# Side chain by side chain: a minibinder for the ribonuclease P protein

The target was the protein component of bacterial ribonuclease P.

Target sequence: MKFSESLKKNKDFQIVYRTGNSLANRSLVMYKKENGLGKNRLGISVSKKVGNSVVRHHLTRLVRESYRLQEEHFKCGYDIVIVVRVSAKEITYADMESALIHLGKLHDIYNIS

Starting minibinder: NEEFVREVMENFGYTDASEDTIQEMIDAVMEVIEEAEGGESPDEIWNDMHDVAIDILVDAKLAAQQ

In silico complex, binder last:
Amino acid sequence: MKFSESLKKNKDFQIVYRTGNSLANRSLVMYKKENGLGKNRLGISVSKKVGNSVVRHHLTRLVRESYRLQEEHFKCGYDIVIVVRVSAKEITYADMESALIHLGKLHDIYNIS
Amino acid sequence: NEEFVREVMENFGYTDASEDTIQEMIDAVMEVIEEAEGGESPDEIWNDMHDVAIDILVDAKLAAQQ
């Protein structure tokens, strides 16, 4: 990612889950929280119910790659946590990108232009 | 446990979930705890519990909107 950092610490996920704003669609849950850092941090979590470690690693890469290609459209200054839902186990790259954009727009953090 | 599940419901903003949904979330959370013995940190376990709970809750919310 060029403009964003990874959210790595489990405690930072917990802060976002407890104090952030949440929206969901069929494929994803997206949490958003202002961070005061002038940049975004992206956290990715895949439920153990989705699959084994190989499946979860694949989905993590799909989310990260989809976000990376859309990164310039996201407003800065947010911690963003993506939870991949069980229904997204076999999601395509195109549908992952669409799901991210959909929630970015609903959260009012995705700039079209 | 039930306290954890109710916190997830409150933070997500869907507290009207049925008792059957709440019990499903509790059962899923307890399974994570029971299967976690063997090296996961408390924070990793907490996040795993959250992920299974929120997935069930979102299913219930989306179904209720139909």

All structures and rankings here were computed, and no binding was measured.

## The binder's third helix

The first design changed leucine 62 to phenylalanine, near the end of the binder's third helix, and ranked about the same as the starting design. Leu62 had only grazed the target's Asn25, Arg26 and Arg85, whereas the ring packed against Ala24, Asn25 and Arg26. The binder's Asp55 meanwhile lost a backbone hydrogen bond to Arg85. The starting design remained the parent, the one on which further substitutions were made.

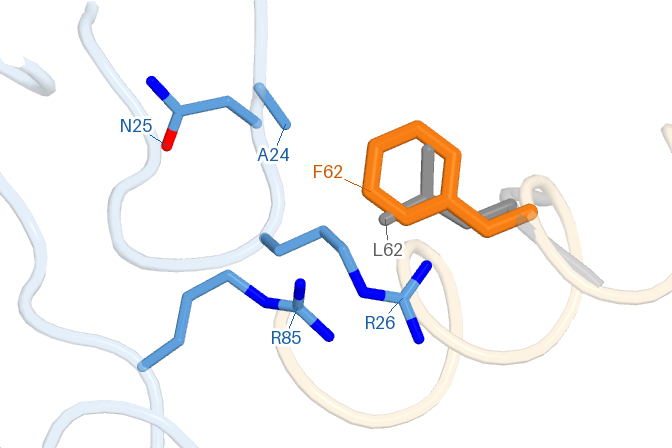
Leucine 62 to phenylalanine beside Ala24, Asn25, Arg26 and Arg85, with the old side chain gray, the new one orange and target residues blue. In every panel, a dashed line is a polar contact in that particular model; a bond that most other predictions lack is treated as absent in the text.

Changing aspartate 43 to proline, glutamate 44 to lysine and leucine 62 to proline gave a far worse ranking. Pro43 lacked the aspartate's hydrogen bond to the target's Gln14, Lys44 put a positive charge near the target's Lys48, and Pro62 made no lasting contact. Proline also disrupts helical hydrogen bonding, so both strain and repulsion may have contributed.

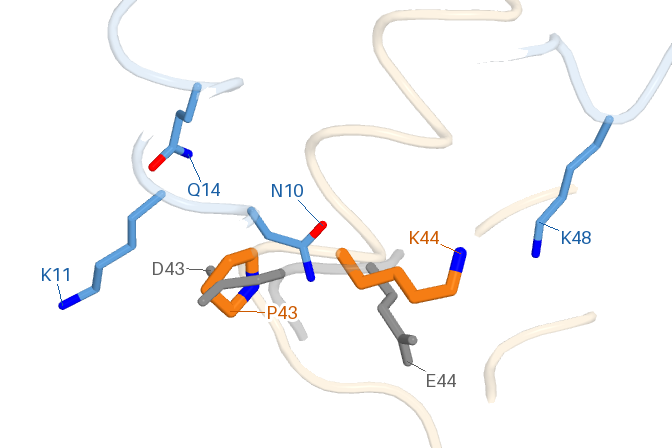
Aspartate 43 to proline and glutamate 44 to lysine, with the target's Asn10, Lys11, Gln14 and Lys48.

Next came aspartate 43 to histidine, aspartate 51 to tyrosine and valine 58 to tryptophan, which also ranked far worse. In the parent, these residues had met the target at Asn10 and Gln14, Ser45 and Ser47, and Ala24 and Arg85, respectively. The new complex could not be modelled reliably, so crowding by the rings was only a guess.

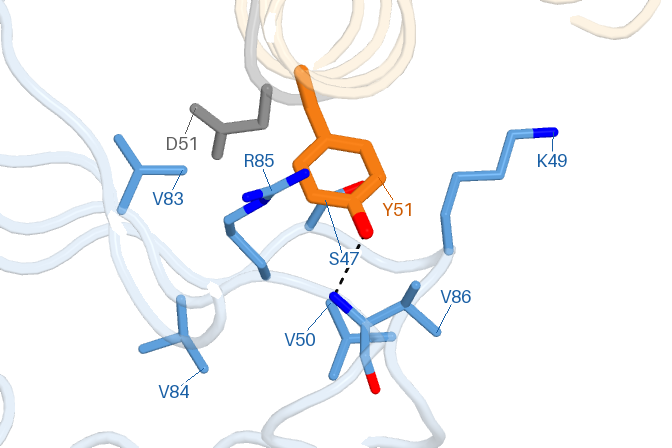
Aspartate 51 to tyrosine, near the target's Ser47, Lys49, Val83 and Arg85.

A design with glutamate 40 to lysine, isoleucine 54 to leucine and aspartate 55 to serine ranked far worse, and its placement on the target was uncertain. The binder's Glu40 and Asp55 had formed salt bridges with Lys48 and Arg85, while Ile54 had rested on Val29. Giving up those acids against a basic surface was a plausible cause, though no substitution was isolated.

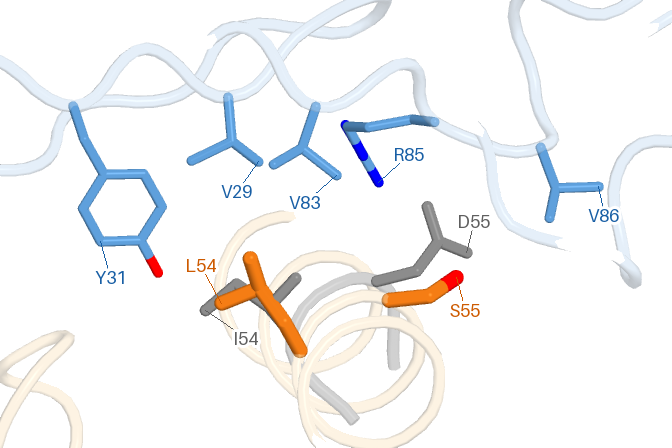
Isoleucine 54 to leucine and aspartate 55 to serine, with the target's Val29, Tyr31, Val83, Arg85 and Val86.

## Around the target's Ser47 and Lys48

Aspartate 48 to glutamate ranked better. The aspartate had packed against the target's Lys48 and formed a salt bridge with it. Glutamate traded that bridge for hydrogen bonds to Ser47 and the Lys48 backbone, and packed against both residues. Its extra methylene probably let the carboxylate reach further into this loop. This design became the parent.

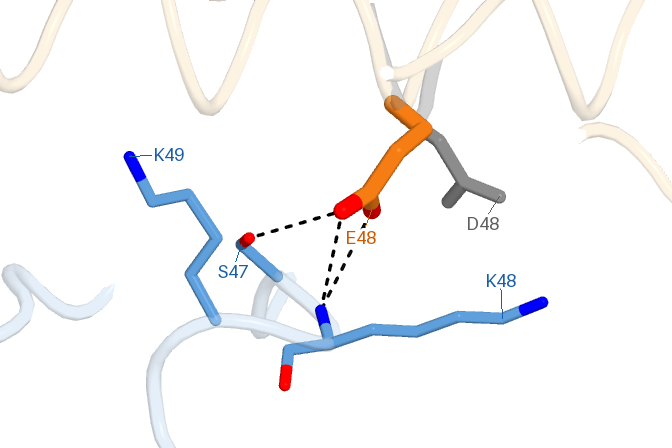
Aspartate 48 to glutamate beside the target's Ser47, Lys48 and Lys49.

The ranking was far worse with tryptophan 46 to glutamine, glutamate 48 to histidine and histidine 50 to isoleucine. Trp46 had lain across the target's Gln14, Tyr17 and Arg18, but glutamine merely brushed Gln14. His48 lost the hydrogen bonds to the target's loop, and Ile50 kept Tyr17 but lost Tyr31. New hydrogen bonds to Gln14 from the binder's Asp43 and Asn47 apparently could not compensate.

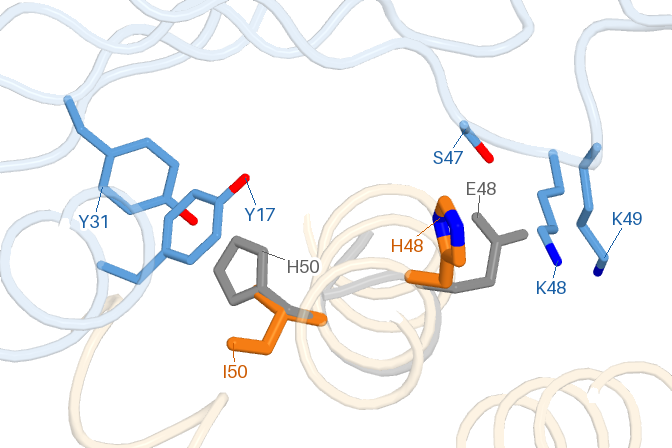
Glutamate 48 to histidine and histidine 50 to isoleucine, with the target's Tyr17, Tyr31, Ser47 and Lys48.

Phenylalanine 12 to leucine, asparagine 47 to serine and valine 52 to alanine together ranked worse. In the first helix, Phe12 had covered the target's Ser22 and Ala24, while leucine hardly reached Ser22. The binder's Ser47 hydrogen-bonded to the target's Ser45 in place of Asn10, and Ala52 still leaned on Lys49. Every side chain had shrunk, suggesting a looser fit overall.

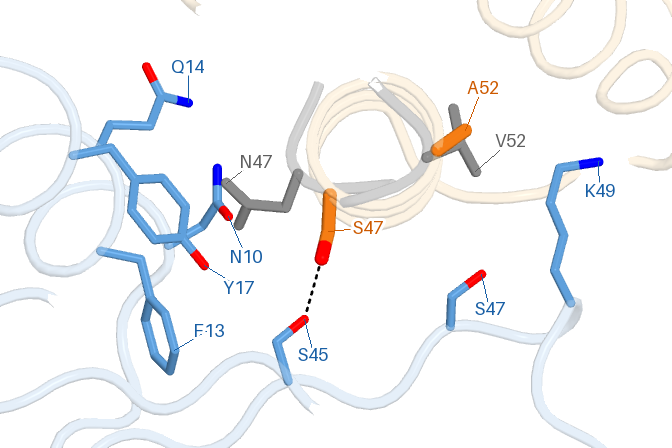
Asparagine 47 to serine and valine 52 to alanine, near the target's Asn10, Ser45 and Lys49.

## A binder loop and the target's strands

Glutamate 37 to aspartate left the ranking about where it was, and was not kept. Neither acid in this binder loop made steady contact with the target. The binder's Asn47 lost its hydrogen bond to the Asn10 backbone at no evident cost.

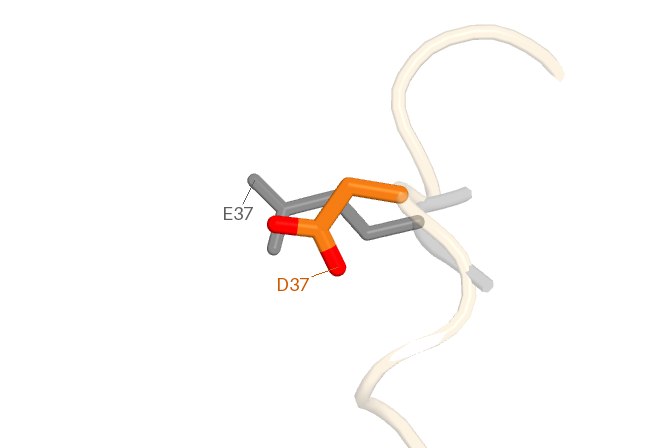
Glutamate 37 to aspartate, with no target residue close enough to draw.

Turning aspartate 55 to asparagine made the design rank worse. The amide preserved a hydrogen bond to the target's Val86 backbone but lost the salt bridge to Arg85 and the packing against both residues. The binder's Asp51 also slipped off Val83. Since the two side chains are almost the same shape, charge probably mattered here.

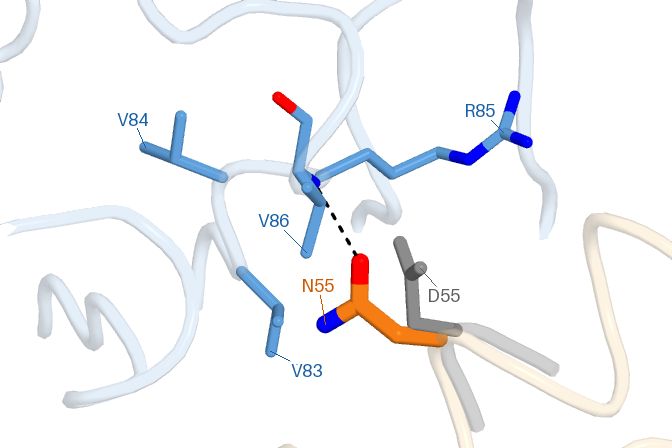
Aspartate 55 to asparagine, with the target's Val83, Val84, Arg85 and Val86.

The design combining glycine 38 to glutamate, isoleucine 54 to leucine and leucine 62 to phenylalanine ranked better. Ile54 had packed only against the target's Val29, but leucine, which branches further from the backbone, also reached Tyr31 and Val83. Phe62 settled against Ala24 and Asn25, and loop position 38 stayed clear of the target. The binder's Phe12 gained Val29, although Trp46 lost Arg18.

Fuller hydrophobic packing was an appealing explanation, since Phe62 alone had made little difference earlier, but Leu54 could not be credited separately. All three substitutions passed into the new parent.

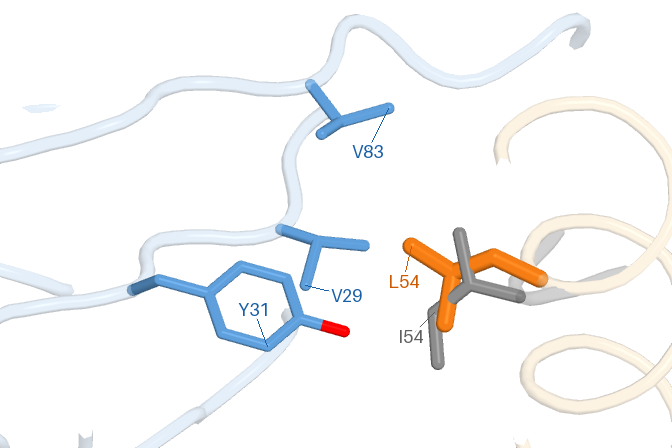
Isoleucine 54 to leucine against the target's Val29, Tyr31 and Val83.

## Tyr17, Arg18 and Arg85 of the target

With glutamate 7 to aspartate, asparagine 11 to lysine and glutamate 48 to isoleucine, the design ranked far worse. Asp7 lost the salt bridge to the target's Arg18, and Lys11 lay against that positively charged arginine while giving up Tyr17. Ile48 still touched the target's Lys48 but could not hydrogen-bond to its backbone. The binder's Trp46 also came off Tyr17, so the losses were widely spread.

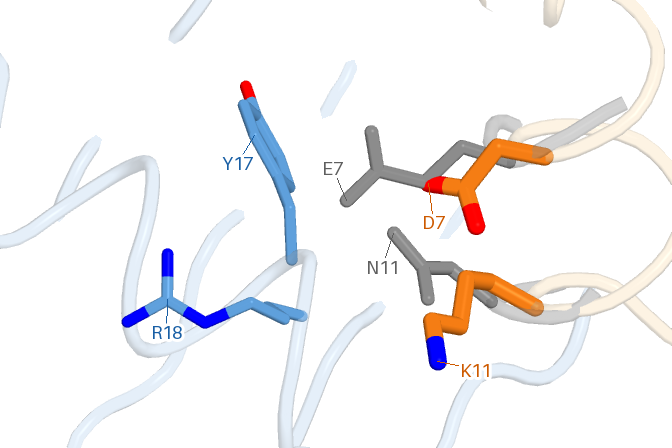
Asparagine 11 to lysine and glutamate 7 to aspartate, beside the target's Tyr17 and Arg18.

Aspartate 59 to tryptophan, in the third helix, ranked far worse. The aspartate had formed a salt bridge with the target's Arg85, which the indole only skimmed, while the binder's Phe62 picked up packing on that arginine. The bulky ring may have been hard to accommodate, but the contacts did not explain so large a drop.

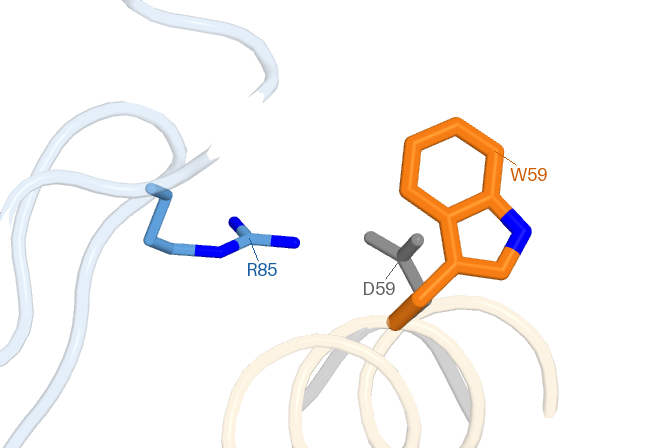
Aspartate 59 to tryptophan next to the target's Arg85.

A worse ranking followed aspartate 43 to threonine, tryptophan 46 to asparagine and leucine 54 to valine. Thr43 kept the target's Asn10 and added Gln14, but Asn46 abandoned Tyr17 and scarcely met Gln14. Val54 fell short of the patch that leucine had filled, only brushing Val29 and Tyr31. Lost hydrophobic surface probably outweighed the gains, which included a hydrogen bond from the binder's His50 to Tyr31.

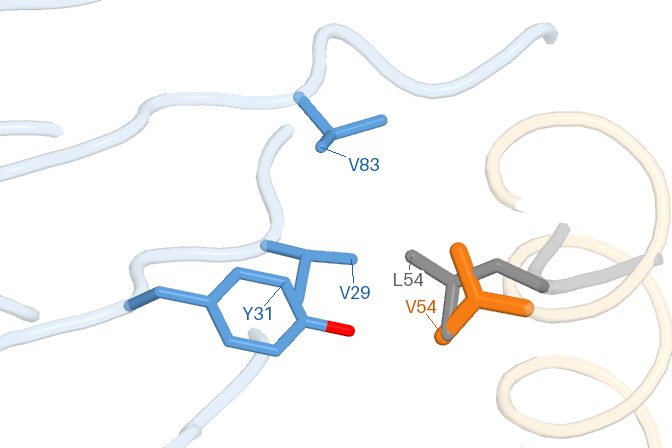
Leucine 54 to valine, with the target's Val29, Tyr31 and Val83.

On its own, glutamate 7 to aspartate ranked level with the parent, which stayed in place. The shorter acid again lost the salt bridge to the target's Arg18. That bridge therefore looked dispensable, shifting suspicion for the earlier drop toward the binder's Lys11 and Ile48.

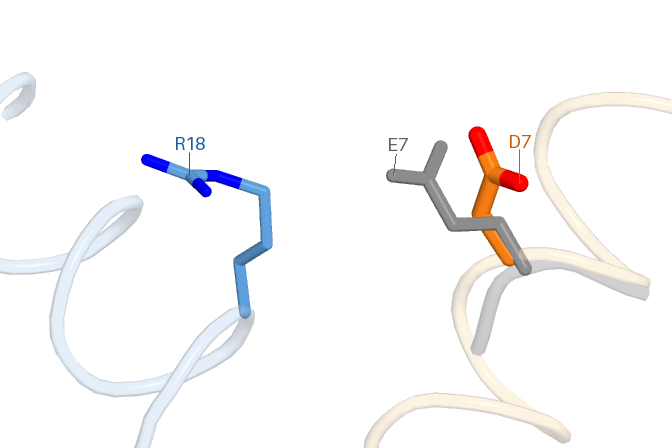
Glutamate 7 to aspartate near the target's Arg18.

## The target's Ala24, Arg85 and Lys49

Valine 58 to alanine ranked worse. Valine had packed against the target's Ala24 and Arg85, whereas alanine lost the former and had little contact with the latter. The binder's Phe62 came to rest on Arg85, but a lone methyl group seemed to leave the site underfilled.

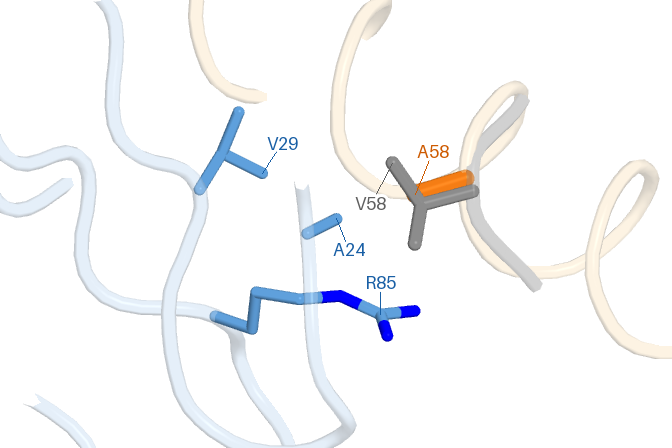
Valine 58 to alanine, with the target's Ala24, Val29 and Arg85.

The ranking hardly moved for glutamate 31 to tyrosine, in the second helix, and the parent was retained. Glu31 had formed a salt bridge with the target's Lys49, and tyrosine found no steady partner. Charge pairs exposed to water often contribute little, which may have been the case here.

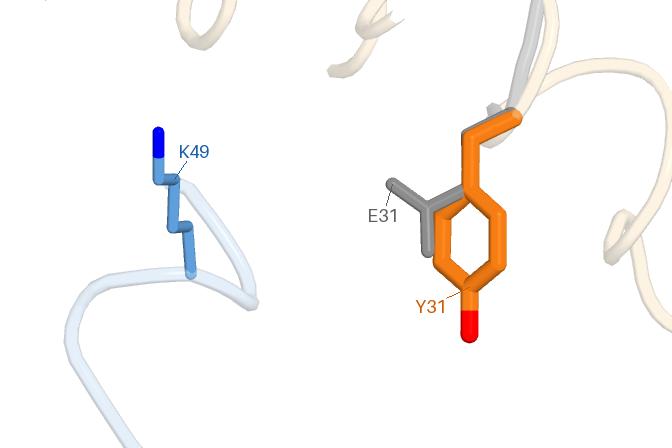
Glutamate 31 to tyrosine near the target's Lys49.

Aspartate 59 to lysine also ranked about the same and was set aside. Lysine made only glancing contact with the target's Arg85, and the salt bridges from both binder positions 59 and 55 disappeared, while Phe62 gained packing there. The trouble with Trp59 was thus more likely its bulk than the missing charge. The result also suggested that Asp55 offered more than its salt bridge, perhaps its packing on Arg85 and Val86.

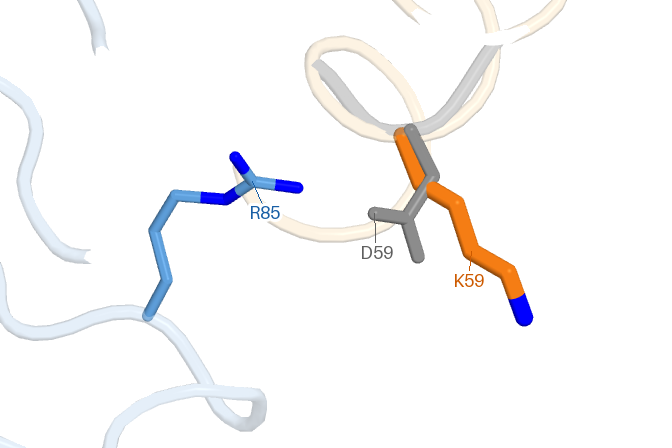
Aspartate 59 to lysine beside the target's Arg85.

Aspartate 43 to lysine, glutamate 48 to alanine and valine 58 to glutamate ranked far worse, with no dependable model of the complex. The parent's residues had engaged the target at Asn10, at Ser47 and Lys48, and at Ala24 and Arg85, respectively. A lysine facing a basic region, lost hydrogen bonding and a charge in a greasy site were all possible causes.

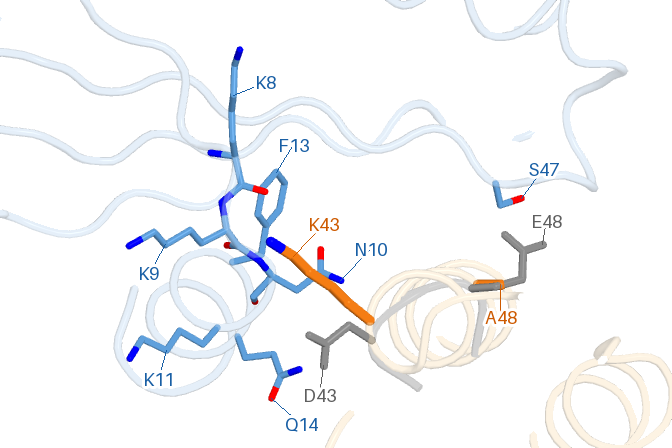
Glutamate 48 to alanine and aspartate 43 to lysine, laid onto the parent's pose near the target's Lys8, Lys9, Asn10, Lys11 and Ser47.

Valine 58 to leucine ranked worse. Leucine still packed against the target's Ala24 and Arg85, but elsewhere the binder's Phe12 lost Val29, Asp51 lost Ser47 and Leu54 lost Val83. Despite new hydrogen bonds to the target's Gln14 and Tyr31, the longer side chain may have nudged the helix out of its close fit.

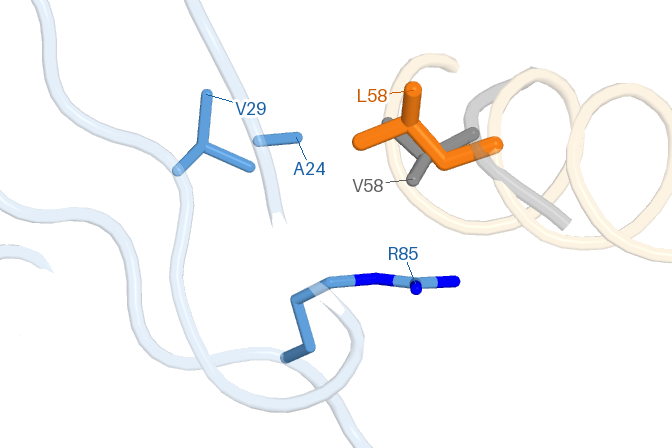
Valine 58 to leucine, with the target's Ala24, Val29 and Arg85.

## What the target wants from a binder

The best design carried glycine 38 to glutamate, aspartate 48 to glutamate, isoleucine 54 to leucine and leucine 62 to phenylalanine. It ranked far better than the start, and its interface was predicted with confidence.

Best design: NEEFVREVMENFGYTDASEDTIQEMIDAVMEVIEEAEEGESPDEIWNEMHDVALDILVDAKFAAQQ

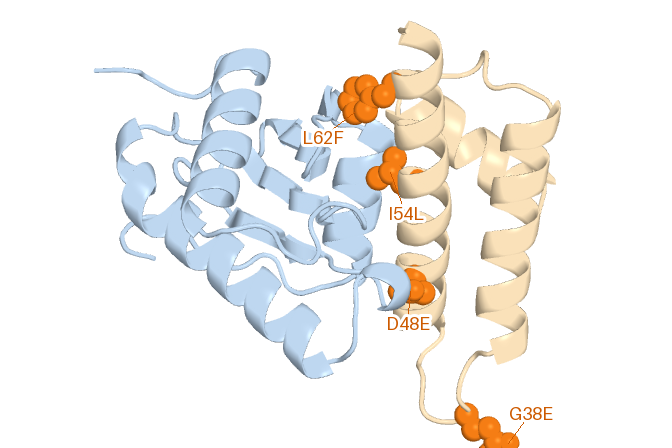
The final complex, with the target pale blue, the binder pale orange and side chains that differ from the start as orange spheres.

The predictions favored a binder whose third helix carried most of the interface, pairing snug hydrophobic packing with well-placed acids. Single substitutions gave the clearest guidance: glutamate at binder position 48 to reach the target's Ser47 and Lys48, aspartate at 55 against Arg85 and Val86, and valine at 58, where both a smaller and a larger side chain ranked worse.

Combined substitutions pointed, less firmly, to leucine at binder position 54 over the target's Val29, Tyr31 and Val83, tryptophan at 46 against Gln14 and Tyr17, and phenylalanine at 12 over Ser22, Ala24 and Val29. The salt bridges from binder positions 7, 31 and 59 could each be given up with little effect.

The predictions argued against tryptophan at 59 and, more tentatively, against prolines in the third helix, smaller replacements for the aromatic residues, and new lysines facing the target's Lys11, Arg18 or Lys48.